Designing a nanobody against a CdiI immunity protein from Methylocaldum

The target, a CdiI immunity protein domain-containing protein, possibly shown as a single domain: MMSSFPHLDSFIHIYFGQDFDLIADNMEDLVADFARSSSPDDIRALRADIARFFQQADVESAFKQVYENDIDPHAWHHTADSFLRRVDFLLSNNNP

The starting nanobody: EVQLVESGGGLVQAGGSLRLSCVASGIQFGPFDMAWYRQPPGNERDWVATIERGGPEPADSVKGRFTVSRDNAKNTLYLQMNSLEPEDTATYYCWDYDNWIWGQGTLVTVSS

Predicted structure:
């Protein structure tokens, strides 16, 4: 009810929120840490949330509205669109 | 422009079979993954099956009953659904990991 994207919400809050630097300082290592500590089902669930996020007509506005208190993608040299696609790509490469 | 159009849905009795198609236009299917998802009434889109370079991978809930395949010459992704049950009732969507687009969906209704 409060969230339509529970796996994405948790992922962004934990890995890209206020304390992200306790885990790593770059996207590749942050995603690798998630993949190492997650089951294949959890990885598929996150990838499904990302795919479902693209049901929205304006991905940039939707991402800002939901995650503006956790992350500004431009600080990572991405748009919201490119950030989400990069995360999915990294997840696909870390899936044994 | 790239579009995905699903077809093959309809009303079917429990125990029956259906074959869904997803046709891409505006681009040739590449080597990238394609997937089927379904959205039961009042629920989120759930993963059903993906076809990868390594072959098809169905979700546990449909393993042995559903088979995903594709025909690159026809730019078409297929979902063969056997032994259908009322809980398989949903709108079925294809998702293209190369172009990052959804199809419009095709409704499958399974009655007892």
């Amino acid at each position: 009810m409060m969230s339509s994207f529970p796996h994405l919400d948790s992922f962004i809050h934990i890995y890209f929120g206020q304390d992200f630097d306790l885990i790593a300082d770059n996207m590749e290592d942050l995603v690798a840490d998630f993949a190492r500590s997650s089951s294949p089902d959890d990885i598929r669930a996150l990838r499904a949330d990302i795919a479902r996020f693209f049901q929205q007509a304006d991905v940039e506005s939707a991402f800002k509205q939901v995650y503006e208190n956790d992350i500004d993608p431009h600080a990572w040299h991405h748009t919201a669109d490119s950030f989400l696609r990069r995360v999915d790509f990294l997840l696909s490469n870390n899936n044994p | 422009e790239v579009q995905l159009v699903e077809s093959g849905g309809g009303l079917v009795q429990a125990g029956g079979s259906l074959r869904l198609s997803c046709v891409a236009s505006g681009i040739q299917f590449g080597p990238f993954d394609m997937a089927w998802y379904r959205q039961p009434p009042g629920n989120e889109r759930d993963w059903v099956a993906t076809i990868e370079r390594g072959g098809p991978e169905p979700a546990d809930s449909v393993k042995g009953r559903f088979t995903v395949s594709r025909d690159n010459a026809k730019n078409t992704l297929y979902l063969q659904m056997n032994s259908l049950e009322p809980e398989d009732t949903a709108t079925y969507y294809c998702w293209d990991y190369d172009n990052w687009i959804w199809g419009q969906g095709t409704l499958v209704t399974v009655s007892s």

The site is mostly helical, comprising target R44, R47, A48, A51, R52, F54, Q55, R85, D88, F89 and S92, with S4 and N95 in loops. Both chains are numbered sequentially, without an antibody numbering scheme. All structures and binding effects here are predicted, not measured. The starting nanobody, which the modelling cannot place reliably on the target, is the first running best.

Is this binder improved by Y97Q? It appears not; predicted binding worsens. The replacement exchanges an aromatic ring in CDR3 for a flexible amide. Neither version docks convincingly, so contacts cannot explain the decline.

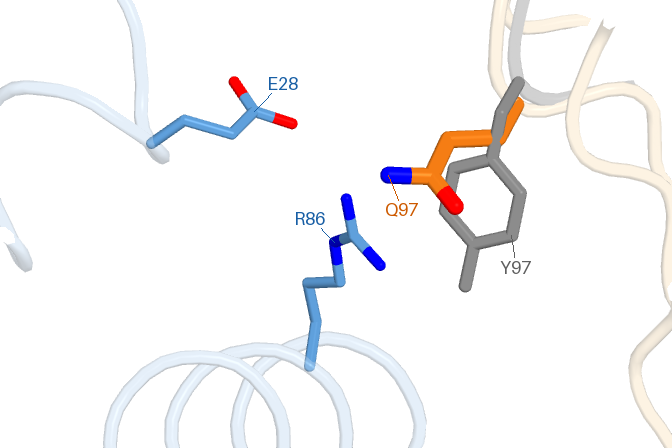
Y97Q near target E28 and R86, the old binder overlaid on the new pose, with the old side chain gray, the new one orange and target residues blue. Throughout, dashed lines are the polar contacts of just the one model drawn; a bond that most other predictions lack is treated as absent in the text.

True or false: with W95F/Y97M/N99S, the binder is predicted to bind less well than the running best. True, it does worse. CDR3 gets a smaller ring at 95, a flexible hydrophobic chain at 97 and a shorter polar one at 99. The pose stays uncertain, and no single replacement can be blamed.

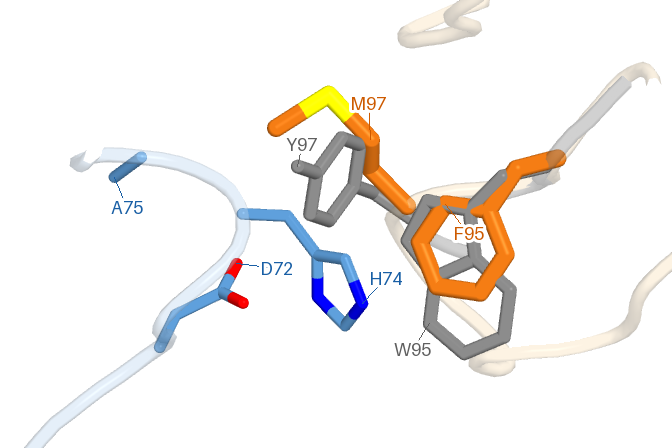
Y97M and W95F near target D72, H74 and A75, with the old binder overlaid on the new pose.

If the running best acquires N99Q, which direction would predicted binding move? Downward, most likely. This CDR3 side chain keeps its amide and grows by one carbon. There is no dependable interface before or after to show why that hurts.

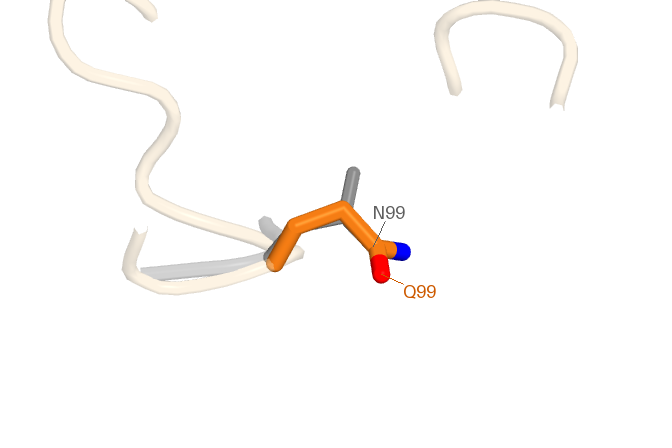
N99Q, with no target residue close enough to draw.

Does W95R/Y97L improve the binder? It appears not; modelled binding weakens. Two CDR3 aromatics give way to a positive charge and a branched hydrocarbon. The mutant's placement is again unreliable, leaving the cause open.

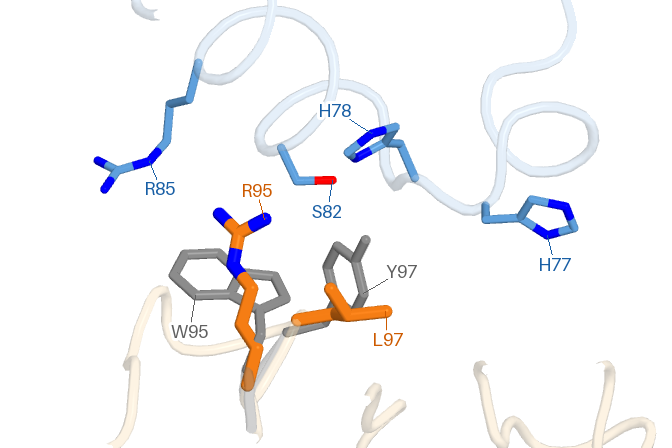
W95R and Y97L near target H77, H78, S82 and R85, with the old binder overlaid on the new pose.

True or false: with Y97D, expected binding falls short of the running best. True, it is weaker. A short acid fares poorly in place of this CDR3 tyrosine, as the amide did. The ring may be useful, though no trustworthy contacts support that guess.

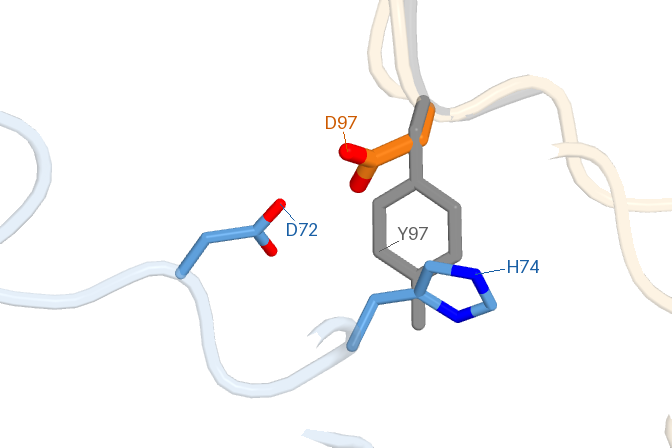
Y97D near target D72 and H74, with the old binder overlaid on the new pose.

Suppose the running best acquires W100V: which way would binding go? Downward, the prediction says. Valine keeps this CDR3 position hydrophobic but offers much less surface. The docking remains unresolved, and the starting design is still the running best.

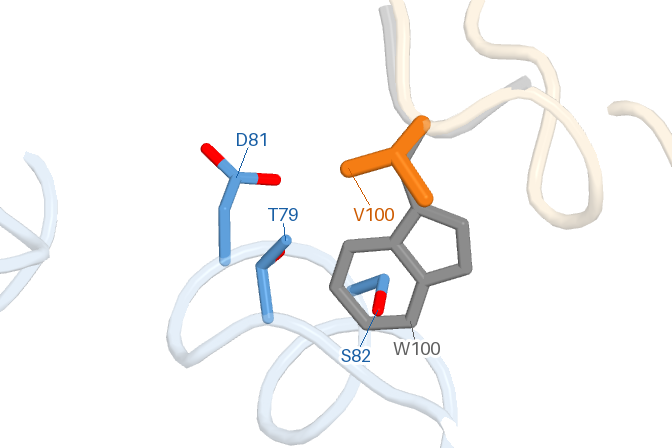
W100V near target T79, D81 and S82, with the old binder overlaid on the new pose.

Is this binder improved by D33E/N99S? It appears so; predicted binding strengthens. Where there was no reliable pose, binder E33 in CDR1 now forms salt bridges with target R44 and R47, while binder S99 grazes target R85. Glutamate reaches one carbon farther than aspartate, which may bring its negative charge within range of the arginines. Neither replacement is tested alone, so the credit is shared, and both enter the running best.

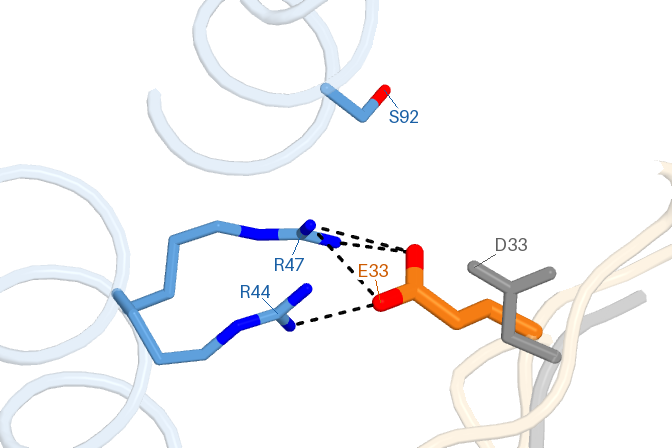
D33E with target R44, R47 and S92.

True or false: with E33D/W95F/Y97I, the binder is expected to bind less well than the running best. True, and by a wide margin. In the running best, binder E33 pairs with the target arginines, W95 rests against target A51 and F54, and Y97 lies against target D88. The mutant has no credible pose. A shorter acid and smaller side chains could each loosen the fit, but their effects cannot be separated.

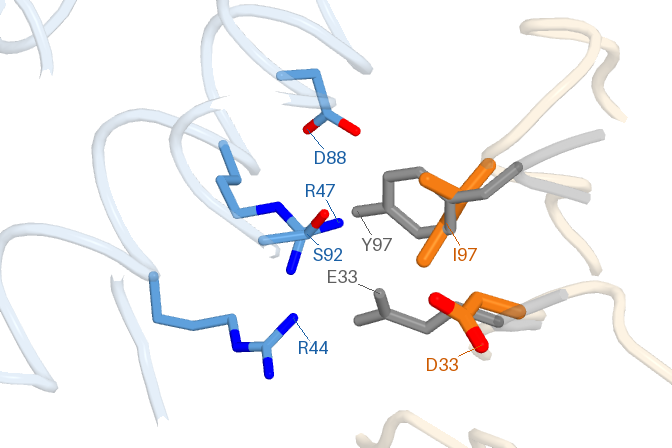
Y97I and E33D overlaid on the earlier design's pose, with target R44, R47, D88 and S92.

Were the running best to acquire E33Y/W95F/Y97W, where would predicted binding move? Sharply downward. All three positions are now aromatic, yet the docking becomes uncertain. Tyrosine at 33 has no charge for target R44 and R47, the ring facing target A51 and F54 shrinks, and the one beside target D88 grows. Aromatic character alone seems insufficient.

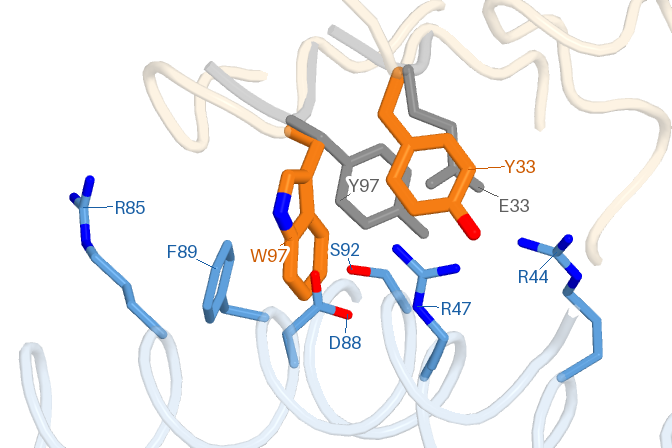
Y97W and E33Y overlaid on the earlier design's pose, with target R44, R47, R85, D88, F89 and S92.

Does Y97K/S99R make a better binder? It appears not; predicted binding drops steeply. Binder Y97 lay against target D88 and S99 brushed target R85, but the mutant cannot be placed with any assurance. Although lysine could in principle pair with D88, a ring is lost and two positive charges arrive near an arginine-rich surface. Either could account for the drop.

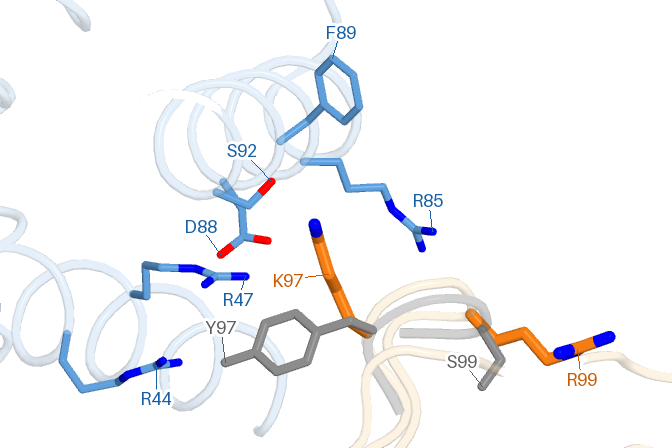
Y97K and S99R overlaid on the earlier design's pose, with target R44, R47, R85, D88, F89 and S92.

True or false: with W100Y, predicted binding no longer matches up to the running best. False; it is now far stronger. Binder W100 nestled against target I50, F54, R85 and D88. Tyrosine gives up I50, keeps the others, and adds hydrogen bonds to the R85 backbone and to D88. Its advantage probably lies in combining a flat ring with a well-placed hydroxyl.

The interface also shifts elsewhere. Binder T50 gains a hydrogen bond to target R44, while binder E33 loses its salt bridge to that arginine. Binder R45 stops leaning on target R52, and binder D60 no longer sits near the like charge of target D41. W100Y is carried forward.

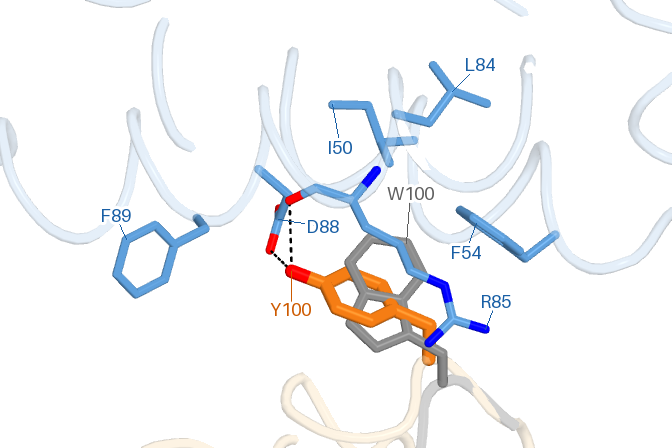
W100Y with target I50, F54, L84, R85, D88 and F89.

If the running best acquires Y100Q, which direction would modelled binding take? Far downward, most likely. Tyrosine's packing and hydrogen bonds around target F54, R85 and D88 give way to an undefined pose. Glutamine can also form hydrogen bonds, so the result suggests that the ring's shape and reach matter too.

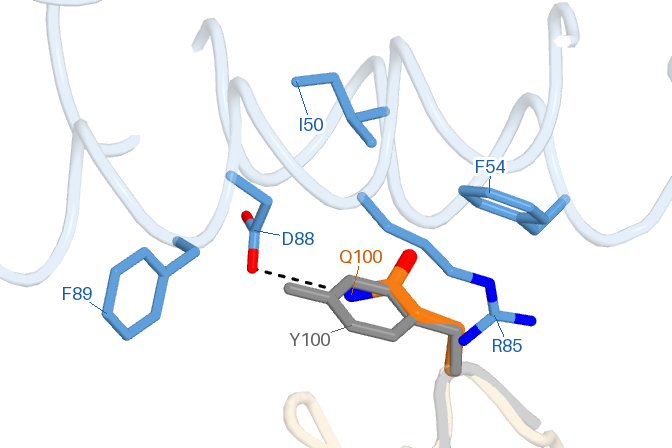
Y100Q with target I50, F54, R85, D88 and F89.

Is this binder improved by D98N? It appears not; predicted binding hardly changes. Acid and amide alike only skim target R85, so the charge at this CDR3 position seems to contribute little. The running best keeps D98.

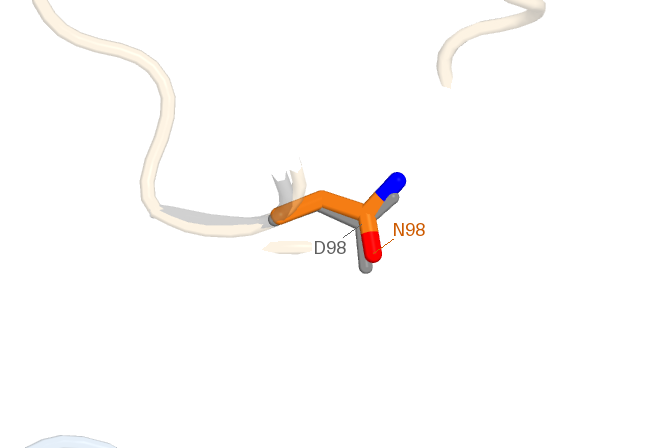
D98N, with no target residue close enough to draw.

True or false: with G30R/E52K/R53P, the binder is predicted to bind less well than the running best. False; it binds better in the model. Binder position 30 in CDR1 and positions 52 and 53 in CDR2 had no lasting contact with the target. Afterward only K52 makes a glancing one, with target N95, and the hydrogen bond from binder T50 to target R44 disappears. These contacts do not explain the gain, though proline might stiffen the loop. All three replacements join the running best.

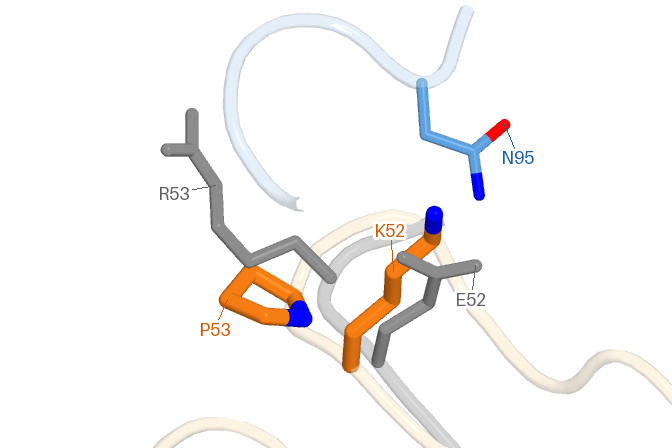
E52K and R53P with target N95.

Given E33I/D98A/Y100E, which way would the running best's binding move? Steeply downward, by prediction. Isoleucine cannot keep binder E33's salt bridge to target R47, alanine replaces a marginal contact with target R85, and glutamate puts an acid where the ring met target F54 and D88. No dependable pose remains. Positions 33 and 100 are the likelier causes, although this mutant isolates neither.

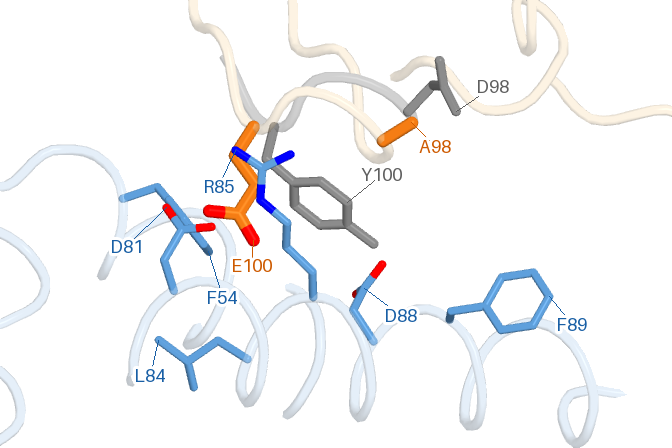
Y100E and D98A overlaid on the earlier design's pose, with target F54, D81, L84, R85, D88 and F89.

Is the binder improved by D98T/Y100G? It appears not; expected binding is much worse. Binder D98 only brushed target R85, whereas Y100 supplied both packing and hydrogen bonds, and the mutant has no settled placement. Glycine removes that whole side chain and loosens the backbone, making it the more plausible cause, though D98T may contribute.

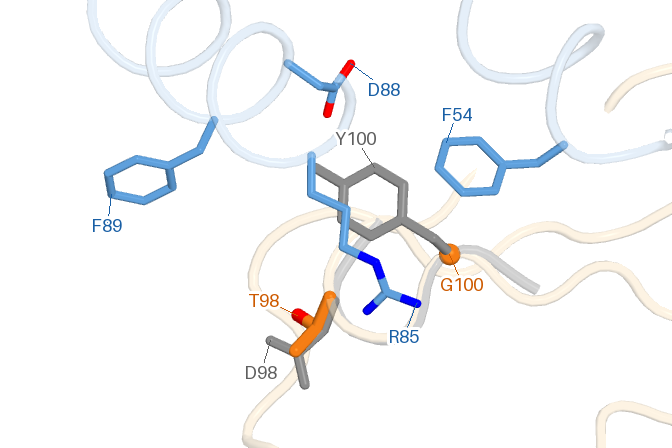
Y100G and D98T overlaid on the earlier design's pose, with target F54, R85, D88 and F89.

The best design overall carries G30R/D33E/E52K/R53P/N99S/W100Y. Its interface is modelled with confidence, and it is predicted to bind far better than the start.

Its sequence: EVQLVESGGGLVQAGGSLRLSCVASGIQFRPFEMAWYRQPPGNERDWVATIKPGGPEPADSVKGRFTVSRDNAKNTLYLQMNSLEPEDTATYYCWDYDSYIWGQGTLVTVSS

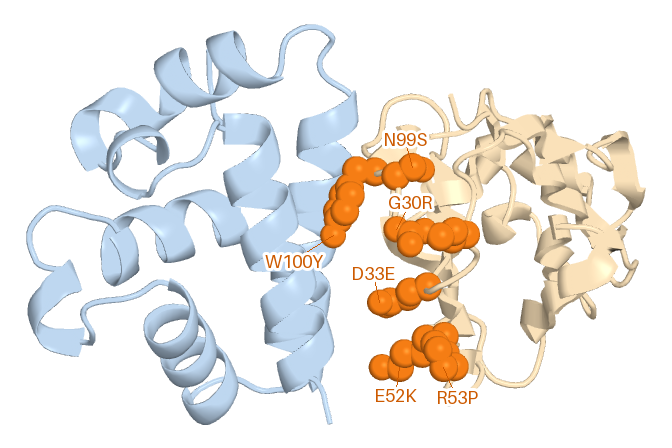
The whole final complex, target pale blue and binder pale orange, with side chains that differ from the start as orange spheres.

What does this target want from a binder? The predictions favor acids facing its arginines and aromatic rings against its helices. Binder E33 forms a salt bridge with target R47, and binder E57 in CDR2 with target R44. In CDR3, W95 covers target A51 and F54, and Y97 lies against target R47 and D88. The clearest preference is for tyrosine at binder position 100, where it packs against target F54, R85 and D88 and hydrogen-bonds to D88 and the R85 backbone.

The framework contributes too, though no mutant tests it. Binder Y37 meets target A48, and binder W47 meets target R44. Binder R45 makes a backbone hydrogen bond with target R52 and rests on target Q55, while binder W102 lies against target A51 and Q55 and hydrogen-bonds to the A51 backbone.

The predictions argue against removing the ring at binder position 100 or replacing Y97. They also disfavor changing E33 or W95, or adding positive charges at 97 and 99, although that evidence comes only from combined replacements. Position 98 appears to accept either aspartate or asparagine.